# Antibody Fv variants against an HTH crp-type domain-containing protein

The target is an HTH crp-type domain-containing protein from Gammaproteobacteria.

Target sequence: MIRSLAALVRRLSGNIRTLALKNIYSRLIHLLESRAQQEGDHRVIHERLTHQLMADMIGASREMVSRIMSDLSKGGYIETSRESICIKRRLPSGW

Starting Fv, numbered sequentially along each chain: VH: QVQLVQSGAEVKKPGASVKVSCKAFGYTFTRSIIHWVRQAPGQGLEWVGWILIGDDLMNYAQKFQGRVTMTRDTSISTAYMELSRLRSDDTAVYYCARLPYTPDIEDIWGQGTMVTVSS VL: DIQMTQSPSSVSASVGDRVTIACRASESIIKNLNWYQQRPGKAPQLLIYAATSLQSGVPSRFSGSGSGTDFTLTINSLQPEDFATYYCQQDSIFGSTFGGGTKLEIK

Folding the sequences together gives this model.
């Protein structure tokens, strides 16, 4: 039984700041998906994408990116190393 | 050295509003998330919301949507929580806290602000 | 919002005992679960981060386990300073919820 971040997003009530969170989340997911390359059974981003660089690319703070990346890692969706990000299962997307 | 210092106790009537302040010392305020957590006398902890200081973005518990507003003034390293249309069951100690989202960040709690709502 | 259910609501134990406290989430939170200790009249303090990671300075007699919906805090060989109230917390960028608490009392 695995809980996705996308299901959590659907539960947020109609606060305008909640919509901004959904938008930032979706942009980060799109960035990760656009940079990943298939390698066997895994998808891997071989670029050195720091949290600051990802933040600059999507127009969010480094702290926001760091929080989302931590949640994805704790959820088992990604595994990071110094030189790569491995996407271990399909990243949840906003609906 | 790192600490959060809150404004003093408040006594309010039902229907009023209260605004609690939380001043940060000893760390980079704009690179933090501040949570607000309350505790009614003899009761457990209840999350009110958080504010992402650098982005000025906030997320509130559903129970408080429409009654709570979280703001900050980065020029004086201070976060605020305002709760409106107070009722007696809003009587609680209100904490601000910097809570970790990575394993190397220490949690820092304010001393708490008692808000009493009575007729 | 995700509901967090703690059990038991209180427990009496003696110094040296082993105590287990349970926390259940209404939906999977994977490992987005923290444990806090609160002594009477004090602010809470983090014990366990991400379900299983001991915070710096926390004695090794504390341990956390679980993933998904069912989580456990275990205190081995209770000490006098461990008599306090314990809270679980689910925490993500989309919100947070505390459990109802477990008061640990000296027998």
């Amino acid at each position: 039984m695995i809980r996705s971040l996308a299901a959590l997003v659907r539960r947020l009530s109609g606060n305008i700041r909640t919509l901004a969170l959904k938008n930032i989340y979706s942009r980060l997911i799109h960035l990760l998906e656009s940079r990943a390359q298939q390698e066997g059974d895994h998808r891997v981003i071989h670029e050195r994408l720091t949290h600051q660089l990802m933040a600059d690319m999507i127009g969010a703070s480094r702290e926001m990116v760091s929080r989302i990346m931590s949640d994805l890692s704790k959820g088992g969706y990604i595994e990071t190393s110094r030189e790569s990000i491995c996407i271990k299962r399909r990243l949840p997307s906003g609906w | 050295q790192v600490q959060l210092v809150q404004s003093g106790a408040e006594v309010k009537k039902p229907g009023a509003s209260v605004k609690v302040s939380c001043k940060a010392f000893g760390y980079t305020f704009t690179r933090s998330i501040i949570h607000w957590v309350r505790q009614a006398p003899g009761q457990g902890l209840e999350w009110v919301g958080w504010i992402l200081i650098g982005d000025d973005l906030m997320n509130y518990a559903q129970k408080f949507q429409g009654r709570v507003t979280m703001t900050r003034d980065t020029s004086i390293s201070t976060a605020y929580m305002e709760l409106s249309r107070l009722r007696s069951d809003d009587t609680a100690v209100y904490y601000c806290a910097r809570l970790p989202y990575t394993p190397d960040i220490e949690d820092i709690w304010g001393q708490g602000t008692m808000v009493t709502v009575s007729s | 919002d995700i509901q967090m259910t703690q059990s038991p609501s209180s427990v009496s134990a003696s110094v040296g005992d082993r105590v287990t406290i349970a926390c259940r989430a209404s939906e999977s939170i994977i490992k987005n679960l923290n444990w806090y200790q609160q002594r009477p009249g004090k602010a809470p303090q983090l014990l366990i981060y991400a379900a299983t990671s001991l915070q710096s300075g926390v004695p090794s007699r504390f341990s956390g386990s679980g993933s998904g919906t069912d989580f456990t805090l275990t205190i081995n060989s209770l000490q006098p300073e461990d008599f306090a109230t314990y809270y679980c917390q689910q925490d993500s960028i989309f919100g947070s919820t505390f459990g109802g608490g477990t008061k640990l009392e000296i027998k």

Structures and outcomes here all come from computed predictions of the interface, not from measurements.

## Step 1: light-chain Ser92Ala

With light-chain Ser92Ala, the Fv is predicted to bind worse than the starting design, which remains the running best. Ser92, in CDR-L3, has a backbone hydrogen bond with target Arg67. Alanine keeps the backbone but lacks the hydroxyl, which may help shape the loop. The variant cannot be placed reliably on the target, so this is only an inference.

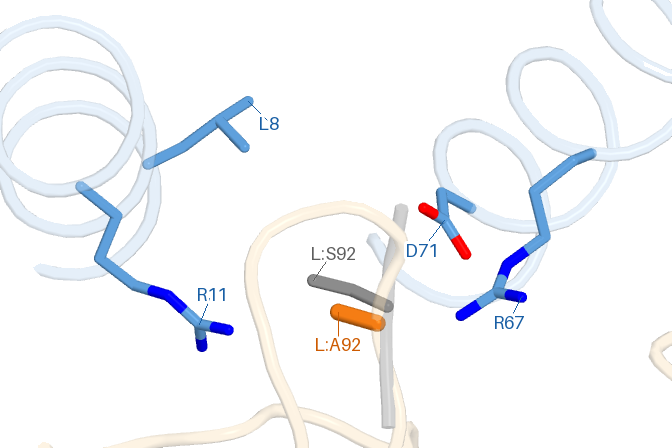
Light-chain Ser92Ala, with the old side chain gray, the new one orange and target residues, including Arg67 and Asp71, blue. Dashes in these pictures mark polar contacts in a single prediction; a bond that most other predictions lack is treated as absent in the text.

## Step 2: heavy-chain Tyr101Asp

The modelled interface deteriorates with heavy-chain Tyr101Asp, and the edit is dropped. In CDR-H3, Tyr101 rests against target Ser66 and Arg67 and has a backbone hydrogen bond with target Ser70. Aspartate's contacts are uncertain, but a negative charge near the arginine apparently cannot replace a broad ring lying against this helix.

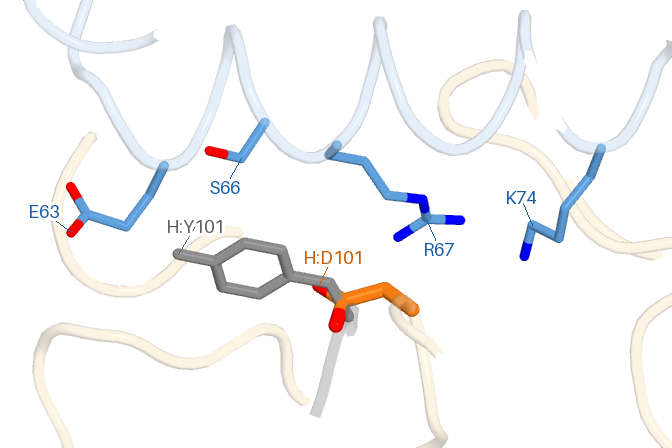
Heavy-chain Tyr101Asp with target Glu63, Ser66, Arg67 and Lys74.

## Step 3: light-chain Ile30Gly and Asn32Phe

Light-chain Ile30Gly and Asn32Phe together give a variant predicted to bind worse, so neither is kept. In the starting CDR-L1, Ile30 lies against target Gly75, while Asn32 only grazes target Asp71 and Lys74. The pair removes one side chain and adds a rigid ring nearby. With no dependable model of the complex, the cost cannot be assigned to either.

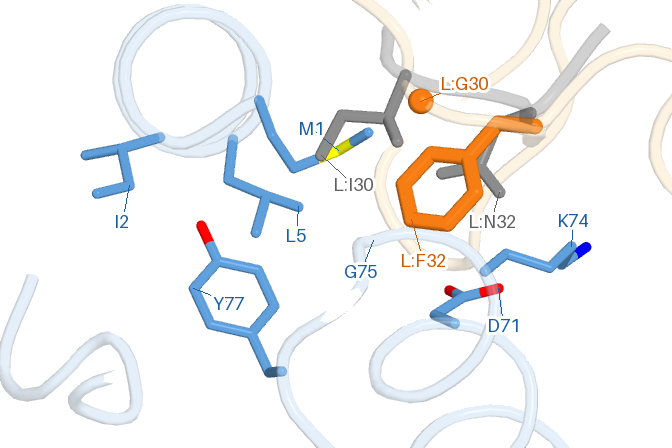
Light-chain Ile30Gly and Asn32Phe, with target residues including Asp71, Lys74, Gly75 and Tyr77.

## Step 4: heavy-chain Tyr101Asp and light-chain Asn32Asp

Pairing heavy-chain Tyr101Asp with light-chain Asn32Asp worsens predicted binding, and the running best stands. The ring against target Ser66 and Arg67 is gone again, which was enough for a loss in step 2. Light-chain Asp32 could be attracted by target Lys74 or repelled by target Asp71, but the model is too uncertain to say.

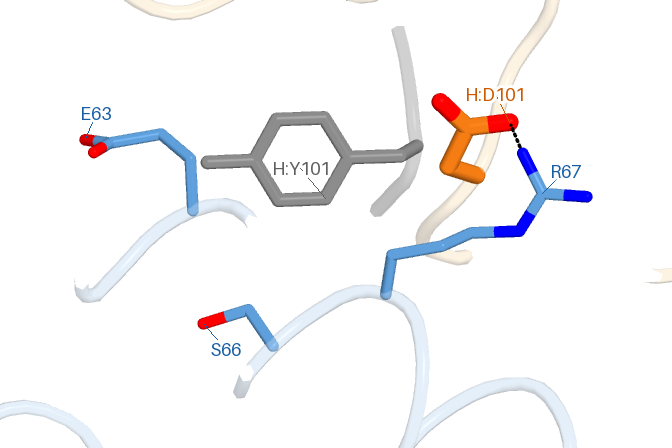
Heavy-chain Tyr101Asp beside target Glu63, Ser66 and Arg67.

## Step 5: light-chain Phe94Pro

Light-chain Phe94Pro makes the modelled interface deteriorate sharply and is discarded. Phe94, in CDR-L3, sets its ring against target Tyr25. Proline offers far less surface and restricts the backbone, so it may both lose this aromatic contact and distort the loop. Its own contacts are unresolved.

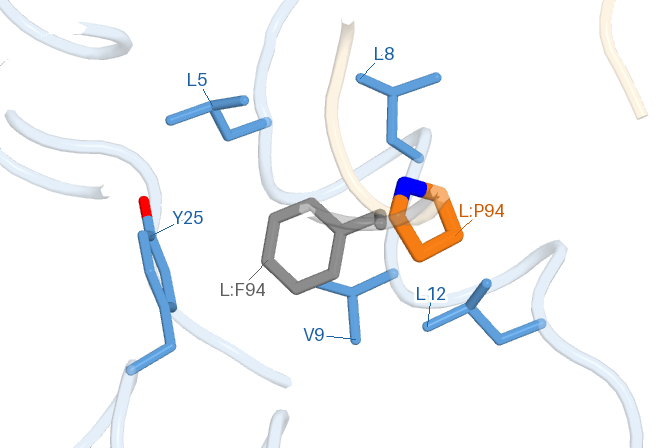
Light-chain Phe94Pro laid onto the earlier design's pose, with target Tyr25, Leu8 and Leu12 among the residues drawn.

## Step 6: light-chain Phe94Tyr

The light-chain Phe94Tyr variant is predicted to bind worse, so phenylalanine stays. Tyrosine retains the kind of ring that meets target Tyr25 and adds only a hydroxyl. No trustworthy placement emerges, but burying that polar group may be costly. Together with the proline result, this suggests a site suited to a nonpolar ring.

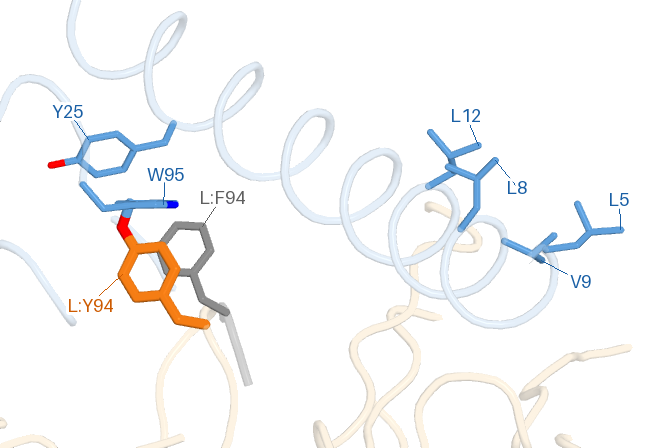
Light-chain Phe94Tyr with target residues including Leu12, Tyr25 and Trp95.

## Step 7: heavy-chain Tyr101Asn

Predicted binding worsens with heavy-chain Tyr101Asn, which is not carried forward. Where the asparagine would sit is unclear. Because it is neutral, aspartate's charge is unlikely to be the whole explanation for step 2. Both small polar residues probably lack the surface that tyrosine presents to target Ser66 and Arg67.

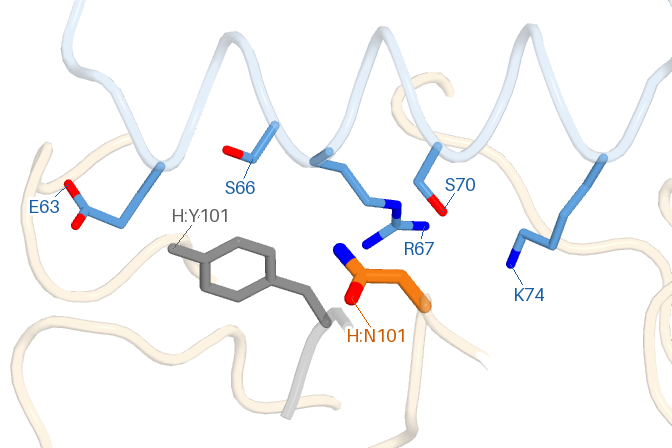
Heavy-chain Tyr101Asn with target residues including Ser66, Arg67 and Ser70.

## Step 8: light-chain Asp91Asn

After light-chain Asp91Asn the modelled interface deteriorates, leaving the starting design as the running best. Asp91, in CDR-L3, forms a salt bridge with target Arg67. Asparagine has nearly the same shape but no charge, so loss of the ion pair is the likely cause, although the variant's geometry is unsettled.

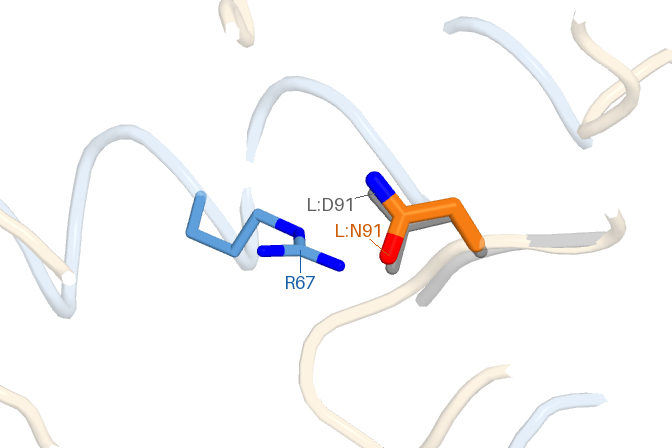
Light-chain Asp91Asn laid onto the earlier design's pose, with target Arg67.

## Step 9: light-chain Ile30Phe and Asn32Leu

Light-chain Ile30Phe with Asn32Leu is predicted to bind better, and both edits enter the running best. Phe30 keeps the contact with target Gly75 and also reaches target Tyr77. Leu32 settles against target Asp71 and Lys74, which asparagine only brushed. Charged side chains have nonpolar stems, and leucine may suit these, but this step does not isolate either edit's contribution.

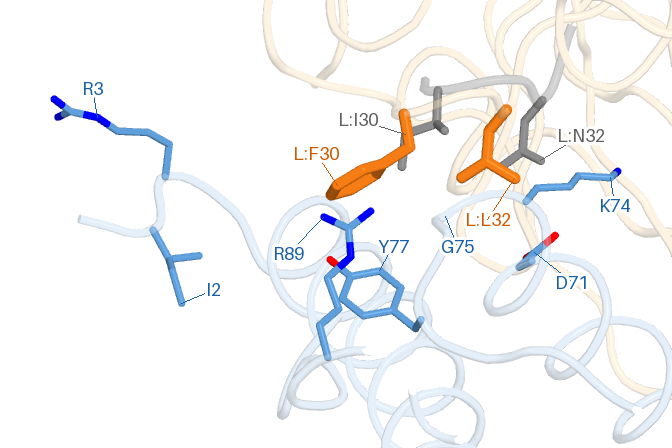
Light-chain Ile30Phe and Asn32Leu, with target residues including Asp71, Lys74, Gly75 and Tyr77.

## Step 10: heavy-chain Asp55Ile

Heavy-chain Asp55Ile is predicted to bind far worse than the running best and is set aside. In CDR-H2, Asp55 sits against Ser61 in a target loop, hydrogen bonding to both its backbone and its side chain. The variant has no reliable binding mode. Isoleucine's side chain cannot accept hydrogen bonds, so the edit probably removes a polar anchor.

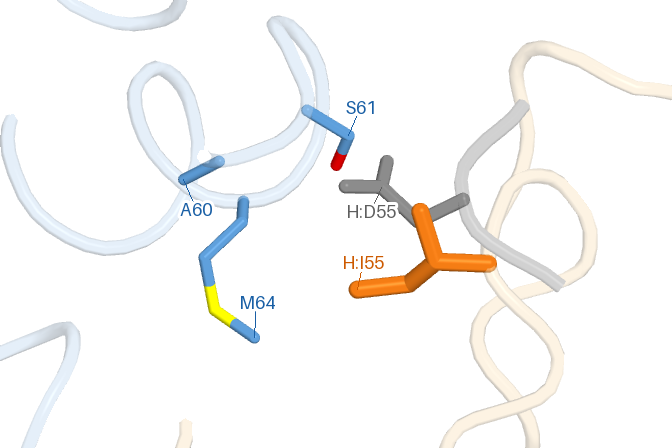
Heavy-chain Asp55Ile with target Ala60, Ser61 and Met64.

## Step 11: light-chain Ile93Leu and Phe94Pro

The modelled interface deteriorates greatly under light-chain Ile93Leu and Phe94Pro, and both are dropped. In the running best, Ile93 contacts target Met64 and Arg67 and has a backbone hydrogen bond with target Asp71, while Phe94 nestles among target Leu21, Tyr25 and Trp95. The new contacts cannot be determined. Proline alone was very costly in step 5, so little can be inferred about leucine.

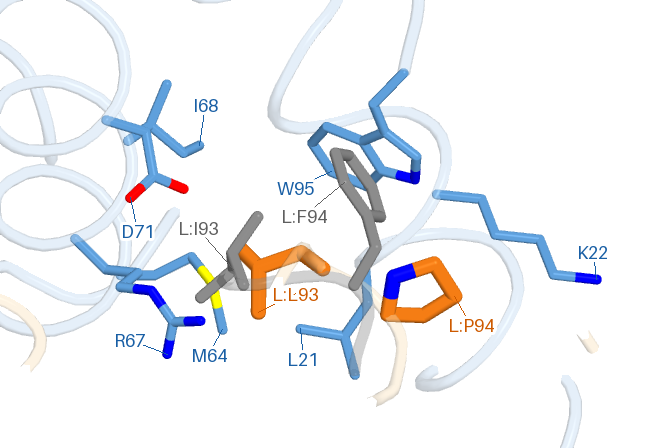
Light-chain Ile93Leu and Phe94Pro, with target residues including Leu21, Met64, Arg67 and Trp95.

## Step 12: heavy-chain Leu57Ile and light-chain Phe94Pro

Combining heavy-chain Leu57Ile with light-chain Phe94Pro gives much worse predicted binding, so the running best is unchanged. Heavy-chain Leu57, in CDR-H2, only skims target Ala20, Ile24 and Met64. The variant cannot be positioned with confidence. Losing the light-chain ring from target Leu21, Tyr25 and Trp95 is the likelier cause, given step 5.

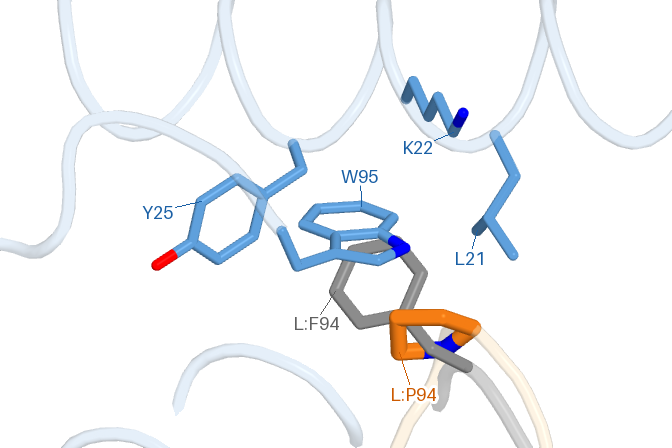
Light-chain Phe94Pro with target Leu21, Lys22, Tyr25 and Trp95.

## Step 13: light-chain Phe30Gly

With light-chain Phe30Gly the modelled interface improves, and this variant becomes the running best. Glycine gives up the ring's packing against target Gly75 and Tyr77, keeping only faint contact with target Lys74 and Gly75. The gains lie elsewhere: light-chain Leu32 and Ile93 now reach target Trp95, and light-chain Tyr49 hydrogen bonds to target Lys74.

Removing bulk may let the light chain seat itself more favorably. In hindsight, this points toward Leu32 as the useful edit in step 9 and Phe32 as the burden in step 3, though neither is tested alone.

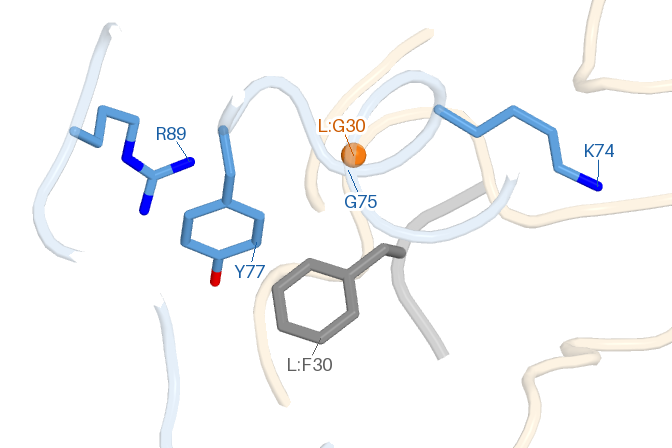
Light-chain Phe30Gly with target Lys74, Gly75, Tyr77 and Arg89.

## Step 14: heavy-chain Leu57Ile

On its own, heavy-chain Leu57Ile leaves predicted binding about the same and is not adopted. Leu57 by now lies against target Arg17 and Met64, whereas isoleucine keeps only Met64. The arginine contact therefore seems dispensable here, and the result fits proline being responsible in step 12.

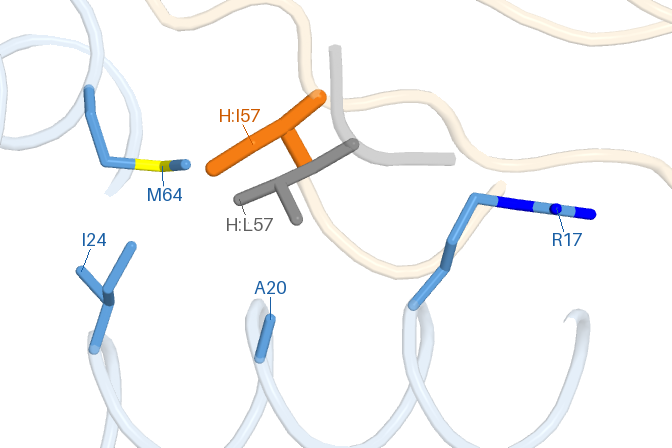
Heavy-chain Leu57Ile with target Arg17, Ala20, Ile24 and Met64.

## Step 15: light-chain Leu32Ile and Tyr49Phe

Light-chain Leu32Ile and Tyr49Phe together are predicted to bind about as well as the running best, which is retained. Ile32 keeps target Asp71 and Lys74 and trades target Trp95 for Gly75. In the framework, Phe49 lacks the hydroxyl that bonded to target Lys74 and hardly reaches that residue. Either both changes are minor or they offset each other.

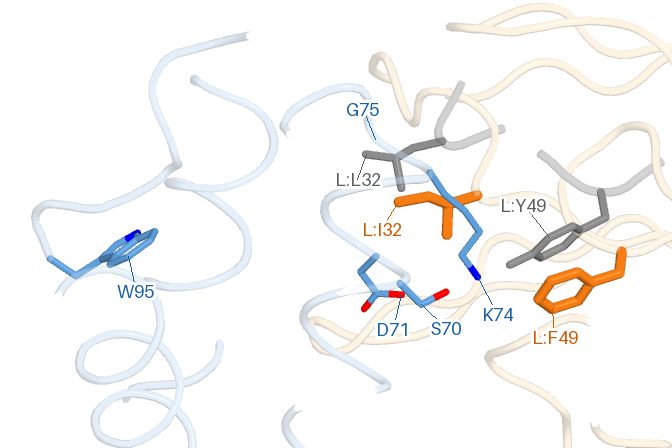
Light-chain Leu32Ile and Tyr49Phe with target Ser70, Asp71, Lys74, Gly75 and Trp95.

## Step 16: heavy-chain Leu57Lys

Heavy-chain Leu57Lys causes a large deterioration in the modelled interface, so leucine stays. Lysine keeps target Met64 and loses target Arg17, just as isoleucine did without penalty, so the contacts alone do not explain the result. Plausibly, a positive charge is unwelcome near that arginine and the nonpolar target residues Ala20, Ile24 and Met64.

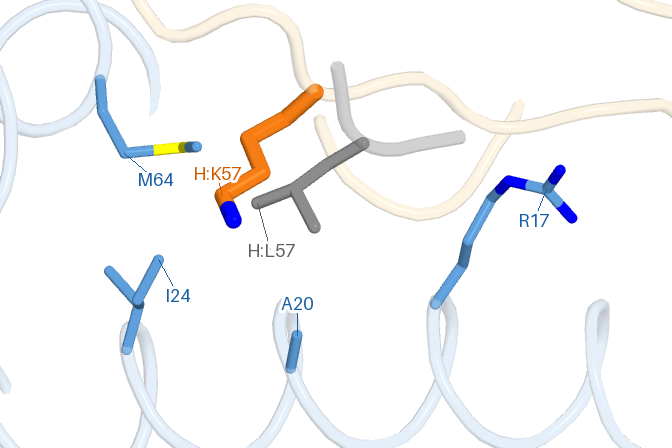
Heavy-chain Leu57Lys with target Arg17, Ala20, Ile24 and Met64.

## Step 17: heavy-chain Leu52Phe

The Fv is predicted to bind better with heavy-chain Leu52Phe, which joins the running best. In CDR-H2, leucine contacts only target Met64, while phenylalanine spans target Glu63, Met64 and Arg67. Covering a full helical turn with a flat ring appears to outweigh the accompanying loss of contact between target Trp95 and light-chain Leu32 and Ile93.

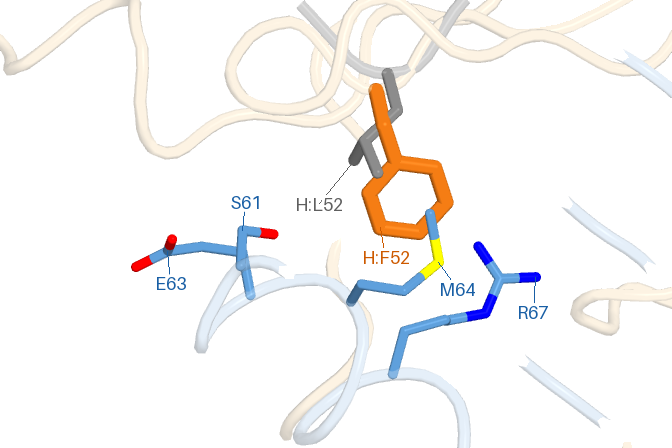
Heavy-chain Leu52Phe with target Ser61, Glu63, Met64 and Arg67.

## Step 18: heavy-chain Arg31Ser

Predicted binding is essentially unchanged by heavy-chain Arg31Ser, and the edit is not kept. In CDR-H1, Arg31 forms a salt bridge with target Glu63 in the starting model but merely rests against it in the running best. Serine preserves that contact, and light-chain Ile93 regains target Trp95. The positive charge seems to contribute little in this setting.

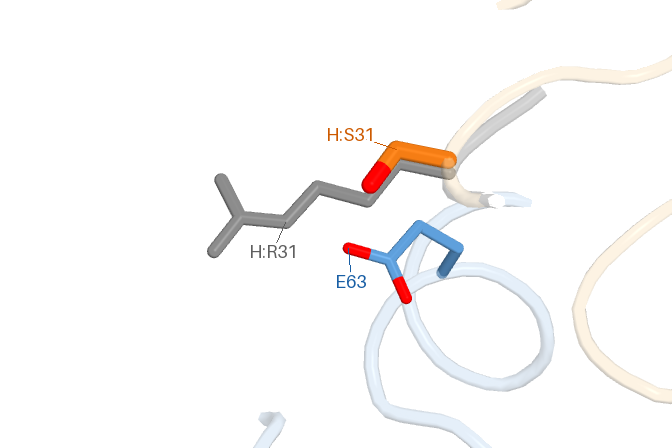
Heavy-chain Arg31Ser with target Glu63.

## Light-chain Ile30Gly and Asn32Leu with heavy-chain Leu52Phe

The overall best design comes from step 17 and carries these three changes from the start. It is predicted to bind far better than the starting design, with moderate confidence in its modelled interface.

Final sequence: VH: QVQLVQSGAEVKKPGASVKVSCKAFGYTFTRSIIHWVRQAPGQGLEWVGWIFIGDDLMNYAQKFQGRVTMTRDTSISTAYMELSRLRSDDTAVYYCARLPYTPDIEDIWGQGTMVTVSS VL: DIQMTQSPSSVSASVGDRVTIACRASESIGKLLNWYQQRPGKAPQLLIYAATSLQSGVPSRFSGSGSGTDFTLTINSLQPEDFATYYCQQDSIFGSTFGGGTKLEIK

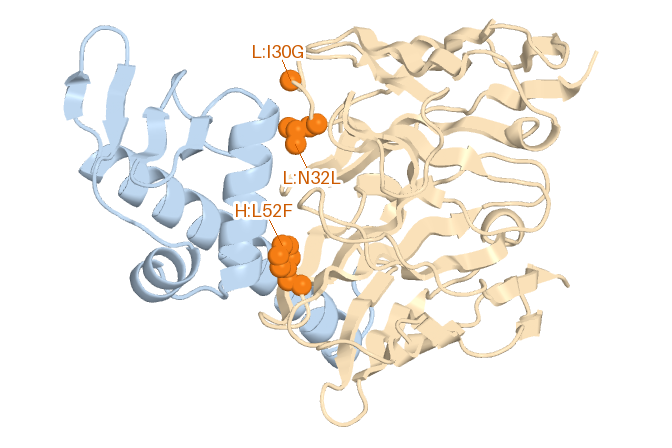
The whole final complex, with the target pale blue, the binder pale orange and the side chains that differ from the start as orange spheres.

## What this target wants from a binder

The predictions favor covering the target helix around Arg67 with both charge and nonpolar surface. Light-chain Asp91 supplies the salt bridge, while the rings of heavy-chain Phe52 and Tyr101 lie against the helix. Light-chain Ser92 and Ile93 add backbone hydrogen bonds, with serine preferred over alanine at 92.

Beyond that center, the models favor a hydrogen-bond acceptor, aspartate, at heavy-chain 55 for target Ser61, and phenylalanine at light-chain 94 for target Tyr25 and Trp95. Heavy-chain 57 suits leucine or isoleucine against target Met64. Near target Asp71, Lys74 and Gly75, the favored combination is an aliphatic residue at light-chain 32 with glycine at light-chain 30. Heavy-chain 31 accepts arginine or serine.

The largest predicted losses argue against proline at light-chain 94, isoleucine at heavy-chain 55 and lysine at heavy-chain 57. The predictions also disfavor small polar residues at heavy-chain 101, a neutral amide at light-chain 91 and an added hydroxyl at light-chain 94.